The target is a bacterial PIN domain-containing protein.

Target sequence: MTRFVIGADVALHLAQTKAVVPTMHQLLAPTLIRSQVLAELYARVQRGELDRKTAERQLDHLRALRLRLLGDRVLQGLAWKIADQLRWPDTFMAEYIALTQLQADAFVCMDAALARAVSGIVKLASVDDLMASAQPR

Starting binder: HMSKREEYLKKAKLLLKLAEEEGFSEELKDYAKFALKVIKEGDLETAAIVIYFKREEYKEELEKVENQ

The two are predicted to dock like this:
């Protein structure tokens, strides 16, 4: 079973495209992801980019992803160290990177700038990798 | 007296020994393996974060394993 950490952007992308992740892949995220996806869906509705019924369906899809949510003092300690090393203004994304180091095989990344920033400290994967069936090698 | 590296290695191996016992999850095993990895790489600061918090969480269980 391959373990992938996904960010809020990937989770929302999967909900928007109604994607079903192969059952051999486990999805992980910091507990922070719940607040981030809710806030972004709310903001999209407020901006008129999405109607409320569609946002509710996307929230249902996100619940169906069966994300394993993690947050502990080790994660907090590592997130602080990573954010400090990369000179980031906060620890939010660093929680995802720390979780990848601790518990996962790869971080699923859609953002090229983020991918460049973290490529030396976690293994990266694409959404296509996340959606692919198991590779024989 | 043991070096700091030797001390952390001993403590991380004890966490792994505990994690392999009946009733413990893959999560603790993952933490122990990560600590061992970063010690080998020379990153003792990162190892200390893992070891400190997991030794507090499993203090009694680790004492039993250590005394065996």
């Amino acid at each position: 079973m391959t373990r992938f950490v996904i960010g809020a952007d990937v989770a929302l992308h999967l909900a928007q495209t109604k994607a079903v992740v192969p059952t051999m892949h486990q999805l992980l995220a910091p507990t922070l992801i719940r607040s981030q996806v809710l806030a972004e869906l709310y903001a999209r509705v407020q901006r008129g980019e999405l109607d409320r019924k569609t946002a509710e369906r996307q929230l249902d899809h996100l619940r169906a992803l069966r994300l394993r949510l993690l947050g502990d003092r080790v994660l907090q300690g590592l997130a602080w160290k990573i954010a400090d090393q990369l000179r980031w203004p906060d620890t939010f994304m660093a929680e995802y990177i720390a979780l990848t180091q601790l518990q996962a095989d790869a971080f699923v990344c859609m953002d090229a700038a983020l991918a460049r920033a973290v490529s030396g400290i976690v293994k990266l994967a694409s959404v296509d990798d996340l959606m692919a069936s198991a590779q024989p090698r | 007296h043991m070096s700091k590296r030797e001390e952390y290695l001993k403590k991380a191996k004890l966490l792994l020994k505990l994690a392999e016992e009946e009733g413990f999850s893959e999560e603790l095993k993952d933490y122990a393996k990560f600590a061992l990895k970063v010690i080998k790489e020379g990153d003792l600061e990162t190892a200390a974060i893992v070891i400190y918090f997991k030794r507090e969480e499993y203090k009694e269980e680790l004492e039993k394993v250590e005394n065996q």

All structures and binding changes here are computed from modelled interfaces, and none has been measured.

## Mutant 1: Glu22

Swapping the binder's glutamate 22 to leucine is predicted to be harmful. Glu22 sits in a loop with no lasting hold on the target, yet the mutant cannot be placed with confidence. The contacts don't explain why, and the starting design remains the parent sequence.

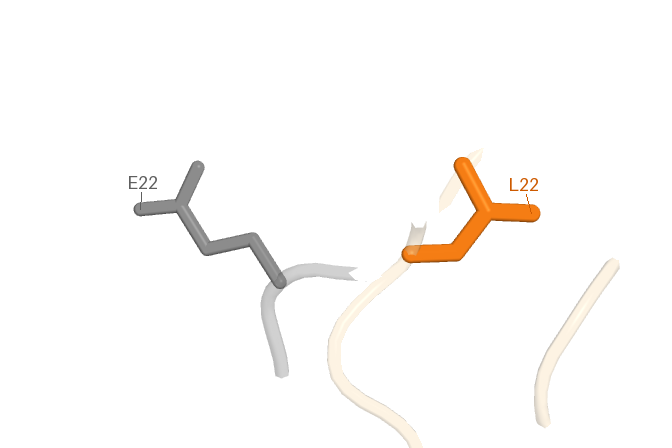
Glutamate 22 to leucine, overlaid on the parent's pose, with the old side chain gray, the new one orange and no target residue (blue in other close-ups) near enough to draw. Here and below, any dashes link polar atoms that lie close in one sampled model; the text counts only contacts that most of the models share.

## Mutant 2: Phe34, Asp43, Glu45

Changing phenylalanine 34 to threonine, aspartate 43 to glutamine and glutamate 45 to glutamine is predicted to destabilize the complex severely. In the parent, Phe34 on helix 2 nestles against the target's Leu78, Gln101 and Leu102. The loop residue Asp43 forms a salt bridge with the target's Lys81, which Glu45 also touches. Losing a large ring and two charges together may explain why no reliable pose emerges.

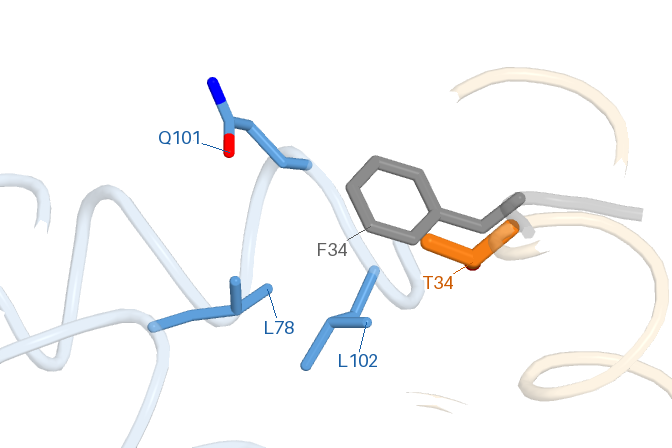
Phenylalanine 34 to threonine, overlaid on the parent's pose beside the target's Leu78, Gln101 and Leu102.

## Mutant 3: Glu26

Glutamate 26 to alanine is predicted to be harmless, though no improvement. Neither side chain at this helix 2 position keeps hold of the target. The neighboring Glu27 picks up a contact with the target's Gln103, but the parent stays.

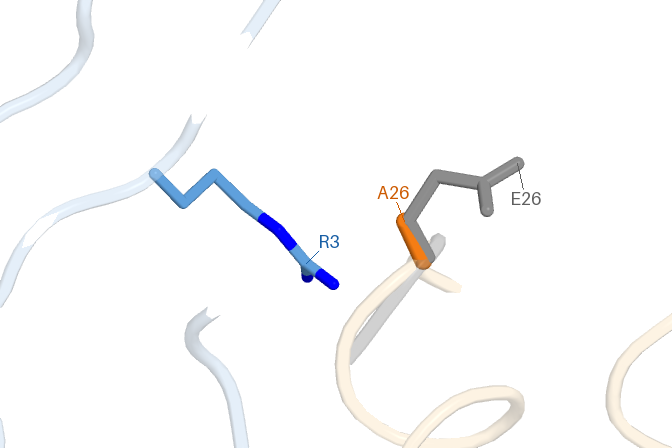
Glutamate 26 to alanine, near the target's Arg3.

## Mutant 4: Glu45

With glutamate 45 changed to leucine, the binder is predicted to bind worse, and its pose becomes uncertain. This helix 3 residue lies against the target's positively charged Lys81, where an acid plausibly fits better than a hydrocarbon.

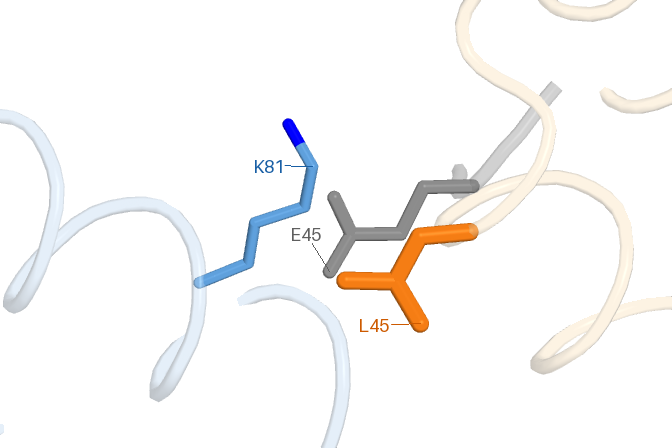
Glutamate 45 to leucine, beside the target's Lys81.

## Mutant 5: Ile49

Isoleucine 49 to glutamine is expected to enhance affinity. On helix 3, Ile49 rests against the target's Gly77, whereas glutamine only grazes Gly77 and Val74. Elsewhere, the binder's Asp30 gains contact with the target's Gln103, and Phe53 with its Asp72, while salt bridges to the target's Arg68 and Asp72 disappear. This mixed exchange offers no clear reason for the gain. The mutant becomes the parent sequence.

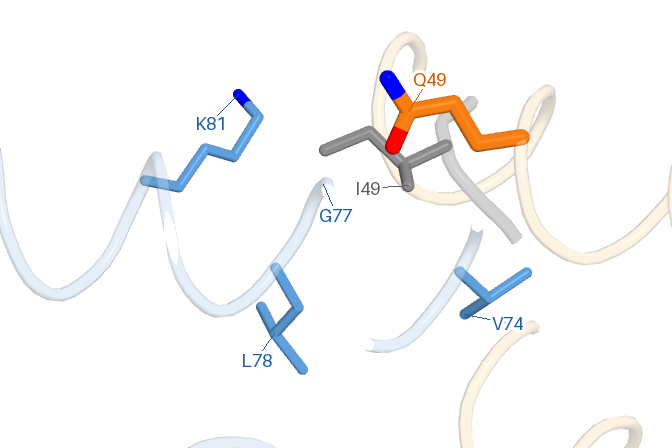
Isoleucine 49 to glutamine, with the target's Val74, Gly77, Leu78 and Lys81.

## Mutant 6: Asp30, Thr46, Ile51

Together, aspartate 30 to asparagine, threonine 46 to alanine and isoleucine 51 to valine are predicted to be very harmful. In the parent, Asp30 pairs with the target's Arg3, Thr46 brushes its Lys81, and Ile51 has no regular partner there. With no dependable pose for the mutant, the blame cannot be assigned.

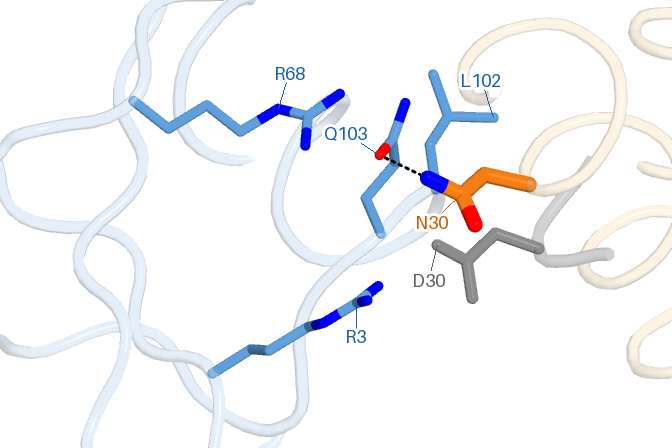
Aspartate 30 to asparagine, with the target's Arg3, Arg68, Leu102 and Gln103.

## Mutant 7: Phe34, Gln49, Phe53

Phenylalanine 34 to tyrosine, glutamine 49 to tyrosine and phenylalanine 53 to aspartate are expected to reduce affinity sharply. The binding geometry is left in doubt. The parent's Phe53, on helix 3, covers the target's Asp72, Arg73 and Val74. An aspartate would give up that broad surface and could repel Asp72, though either new tyrosine might also crowd the interface.

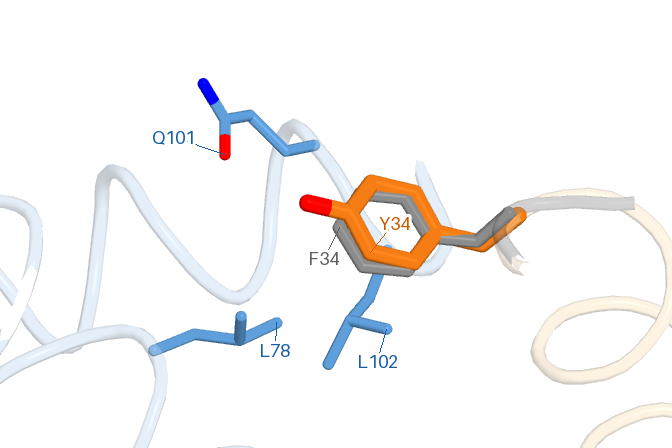
Phenylalanine 34 to tyrosine, with the target's Leu78, Gln101 and Leu102.

## Mutant 8: Phe34, Asp43, Gln49

A binder carrying phenylalanine 34 to methionine, aspartate 43 to serine and glutamine 49 to tyrosine is predicted to bind far worse. No convincing pose is found. Methionine is hydrophobic but lacks the flat ring that meets the target's Leu78 and Leu102, and serine cannot form a salt bridge with its Lys81. Any of the swaps could contribute.

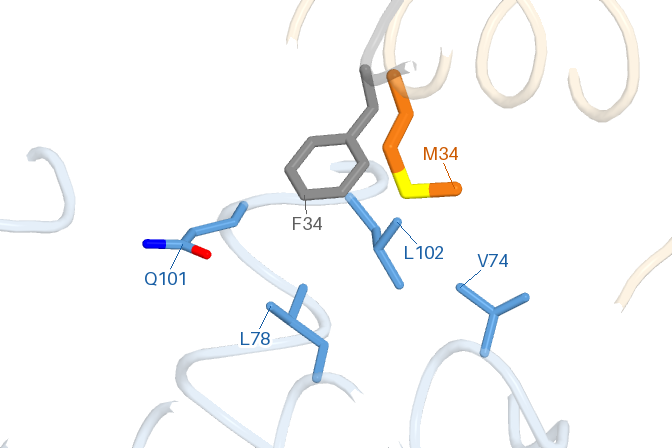
Phenylalanine 34 to methionine, overlaid on the parent's pose with the target's Val74, Leu78, Gln101 and Leu102.

## Mutant 9: Asp30

On its own, aspartate 30 to asparagine is predicted to be neutral. This helix 2 residue trades its salt bridge with the target's Arg3 for a hydrogen bond to Gln103. The binder's Glu27 regains the target's Arg68 and bonds to Gln103 through a backbone group, while the binder's Tyr31 loses some contact. Gains and losses appear to cancel, and the parent is unchanged.

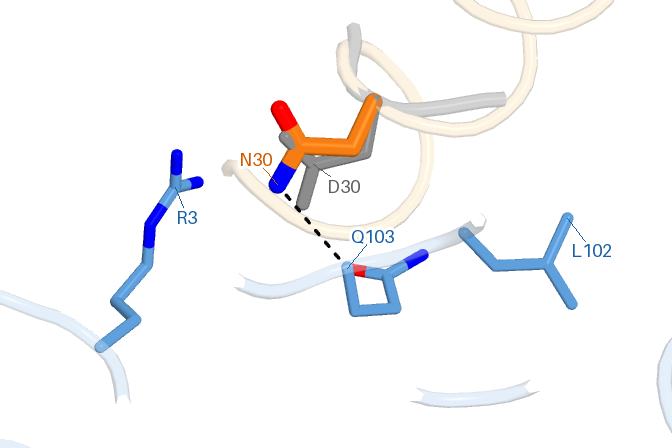
Aspartate 30 to asparagine, with the target's Arg3, Leu102 and Gln103.

## Mutant 10: Phe34, Asp43, Glu45

Combining phenylalanine 34 to tyrosine, aspartate 43 to serine and glutamate 45 to leucine is predicted to destabilize the complex greatly. The pose is again unreliable. Two acids vanish near the target's Lys81, although only Asp43 engages it in this parent, and a polar hydroxyl is added to the ring facing the target's leucines. Either change could be costly.

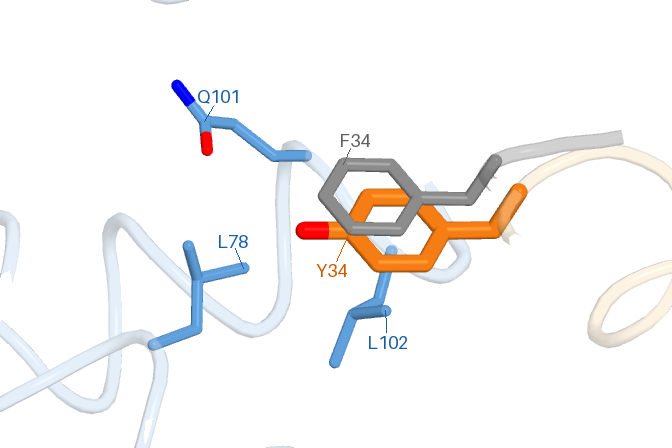
Phenylalanine 34 to tyrosine, overlaid on the parent's pose next to the target's Leu78, Gln101 and Leu102.

## Mutant 11: Asp30, Gln49, Arg55

Aspartate 30 to asparagine, glutamine 49 to isoleucine and arginine 55 to histidine are expected to enhance affinity greatly. Asn30 hydrogen bonds to the target's Gln103, and the restored Ile49 settles against its Gly77. The binder's Glu27 engages the target's Arg68, Leu70 and Gln103 and escapes the like charge of Asp72. Position 55 has no persistent target contact either way.

Asn30 alone was neutral, and Ile49 earlier lost to glutamine, so the gain may come from their pairing or indirectly from His55. All three swaps enter the parent sequence.

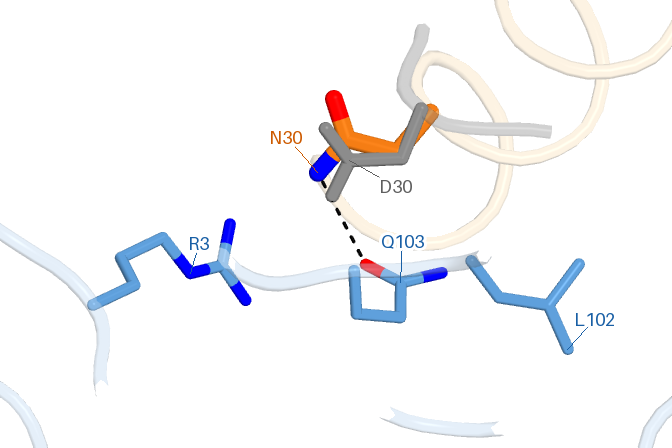
Aspartate 30 to asparagine, near the target's Arg3, Leu102 and Gln103.

## Mutant 12: Ala12, Asn30, Phe53

Alanine 12 to leucine, asparagine 30 to aspartate and phenylalanine 53 to asparagine are predicted to be very harmful. Asp30 recovers the target's Arg3, but both it and Glu27 let go of the target's Gln103. The small, polar Asn53 only skims the target's Arg73 and Val74. Both losses are plausible causes, while position 12, on helix 1, stays out of contact.

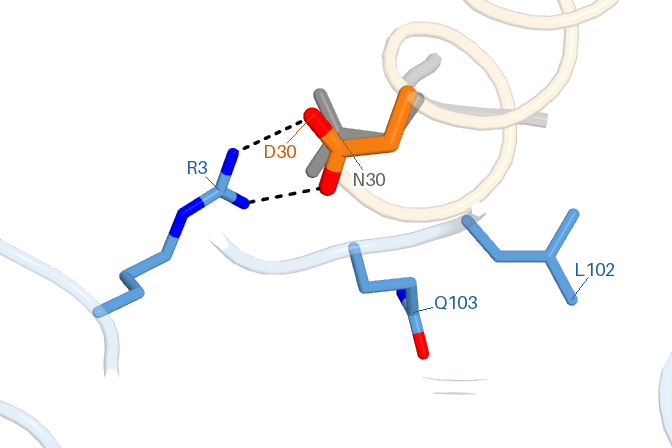
Asparagine 30 to aspartate, with the target's Arg3, Leu102 and Gln103.

## Mutant 13: Glu26, Glu45, Glu56

After glutamate 26 to aspartate, glutamate 45 to isoleucine and glutamate 56 to aspartate, the binder is predicted to bind worse. The contacts hardly change: Asp26 still brushes the target's Arg3, Ile45 leans on its Lys81, and Asp56 keeps a salt bridge to its Arg73. Removing the charge near Lys81 may matter, as suspected for mutant 4.

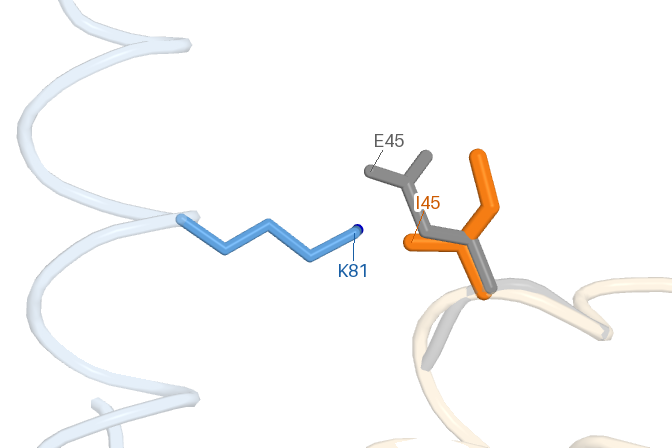
Glutamate 45 to isoleucine, beside the target's Lys81.

## Mutant 14: Val50

Valine 50 to leucine is expected to reduce affinity substantially. On helix 3, valine lightly touches the target's Val74. Leucine also reaches its Leu102, but the binder's Phe34 loses contact with the target's Leu78. The longer side chain seems to disturb a snug hydrophobic fit.

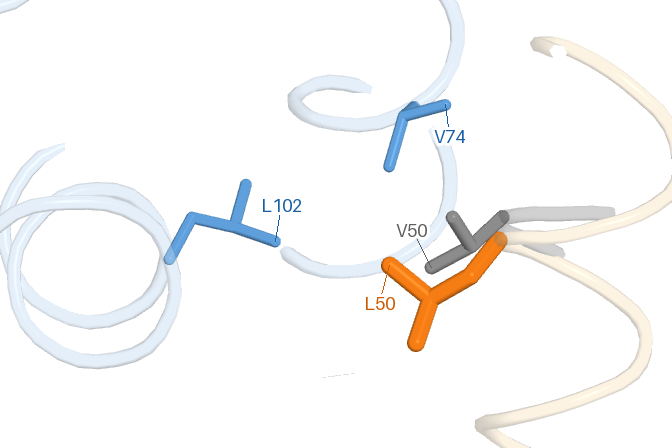
Valine 50 to leucine, with the target's Val74 and Leu102.

## Mutant 15: Ser25, Lys29, Ile51

Serine 25 to asparagine, lysine 29 to alanine and isoleucine 51 to valine are predicted to stabilize the complex. None of these positions, in a loop, helix 2 and helix 3 respectively, holds the target before or after, so the effect is probably indirect. The binder's Glu26 gains a salt bridge to the target's Arg3, perhaps freed by the removal of nearby Lys29. The gain comes despite Glu27 leaving the target's Leu70 and Glu57 approaching its negatively charged Asp72. This is the new parent sequence.

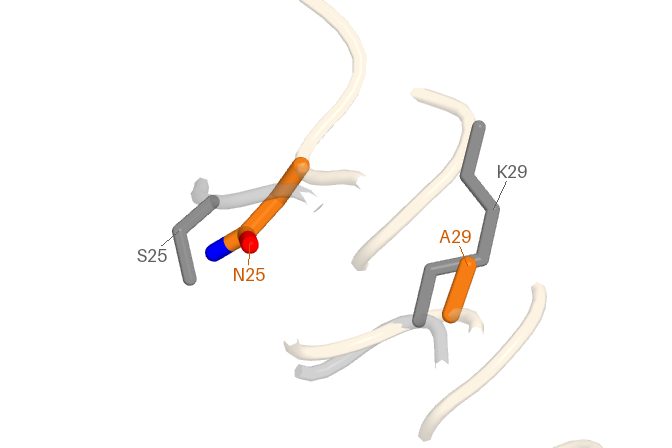
Serine 25 to asparagine and lysine 29 to alanine, with no target residue close enough to draw.

## Mutant 16: Phe53

Phenylalanine 53 to isoleucine is predicted to be harmful. Isoleucine still meets the target's Arg73 and Val74, and the binder's Glu57 even moves away from the target's Asp72. Hydrophobicity alone seems insufficient here: a flat ring probably covers the arginine and valine better.

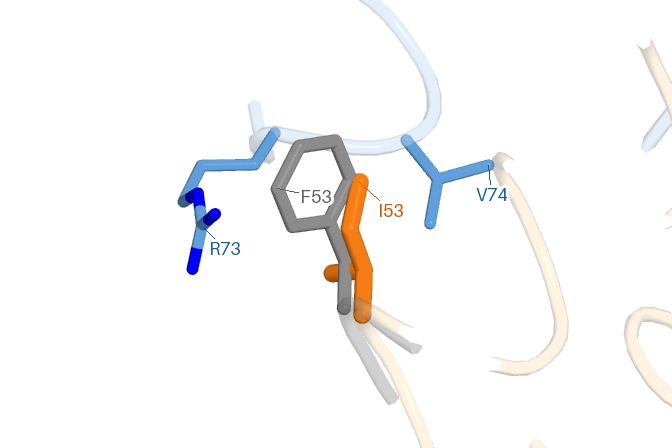
Phenylalanine 53 to isoleucine, against the target's Arg73 and Val74.

## Mutant 17: Tyr31, Glu45, Phe53

Tyrosine 31 to leucine, glutamate 45 to alanine and phenylalanine 53 to alanine are predicted to destabilize the complex badly. Tyr31, on helix 2, hydrogen bonds to the target's Asp72 and lies against its Val74 and Leu102. Leucine keeps only Leu102. Ala45 drops a faint contact with the target's Lys81, and Ala53 scarcely reaches its Val74. Stripping both rings from around that valine is a likely cause.

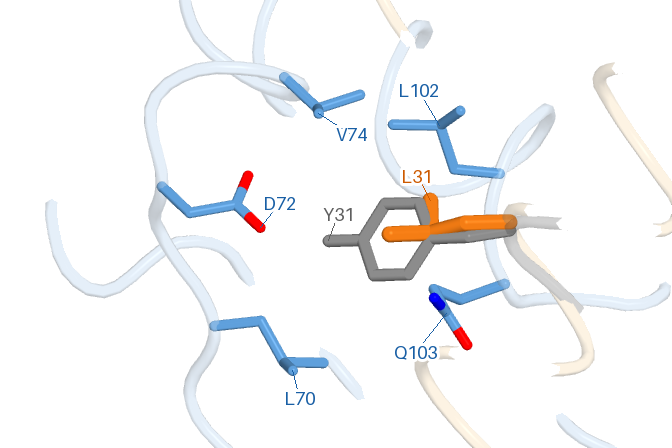
Tyrosine 31 to leucine, with the target's Leu70, Asp72, Val74, Leu102 and Gln103.

## Mutant 18: Lys54

Lysine 54 to arginine is expected to reduce affinity steeply. Both side chains reach from helix 3 to form a salt bridge with the target's Asp72 and touch its Val74. Arginine's bulkier tip may fit less well, but the contacts don't account for so large a drop.

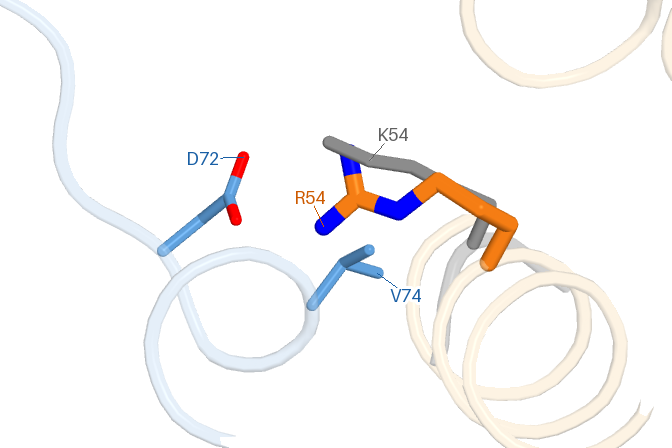
Lysine 54 to arginine, with the target's Asp72 and Val74.

## Mutant 19: Tyr31, Phe53, Lys54

With tyrosine 31 to isoleucine, phenylalanine 53 to leucine and lysine 54 to arginine, the binder is predicted to bind much worse. Ile31 loses the target's Asp72 and Val74 and only grazes its Leu102 and Gln103. Leu53 and Arg54 keep their partners. Since Arg54 was costly alone, the lost rings cannot be singled out.

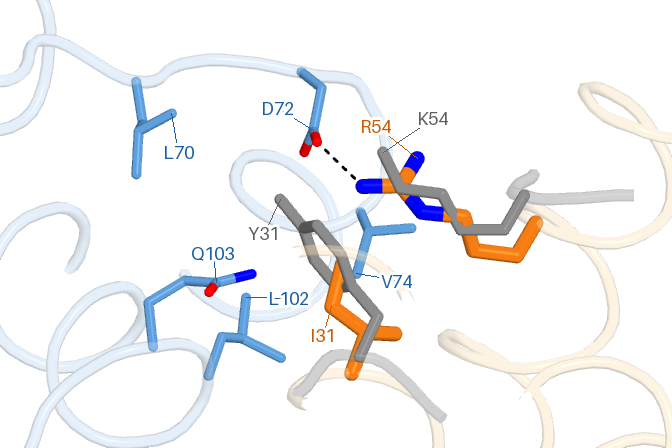
Tyrosine 31 to isoleucine and lysine 54 to arginine, with the target's Leu70, Asp72, Val74, Leu102 and Gln103.

## What the target wants

The best design is mutant 15, which has a confidently modelled interface and is predicted to bind far better than the start. It carries Asn25, Ala29, Asn30, Val51 and His55, with position 49 back at isoleucine.

Final binder: HMSKREEYLKKAKLLLKLAEEEGFNEELANYAKFALKVIKEGDLETAAIVVYFKHEEYKEELEKVENQ

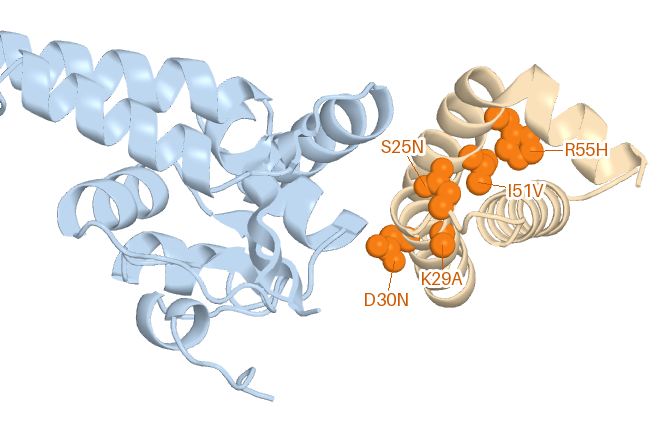
The final complex, with the target pale blue, the binder pale orange and side chains that differ from the start as orange spheres.

The predictions favor aromatic rings on binder helices 2 and 3, covering the target's Val74, Leu78 and Leu102. Phe53 outperforms isoleucine directly. Tyr31, which also bonds to the target's Asp72, and Phe34 look important too, though they were only changed alongside other residues. Ile49 fits against the target's Gly77 in the best design, and position 50 prefers valine to leucine.

Around that core, the modelled interface pairs opposite charges. The binder's Glu26, Glu27, Asp43 and Glu56 meet the target's Arg3, Arg68, Lys81 and Arg73, respectively, and its Lys54 meets Asp72. Asn30 and Thr46 add hydrogen bonds to the target's Gln103 and Lys81.

The predictions argue against replacing the rings, adding bulk at position 50, making Glu22 or Glu45 hydrophobic, and treating arginine as a substitute for Lys54. They also suggest that positions outside the interface deserve attention, since changing only those can improve the computed binding.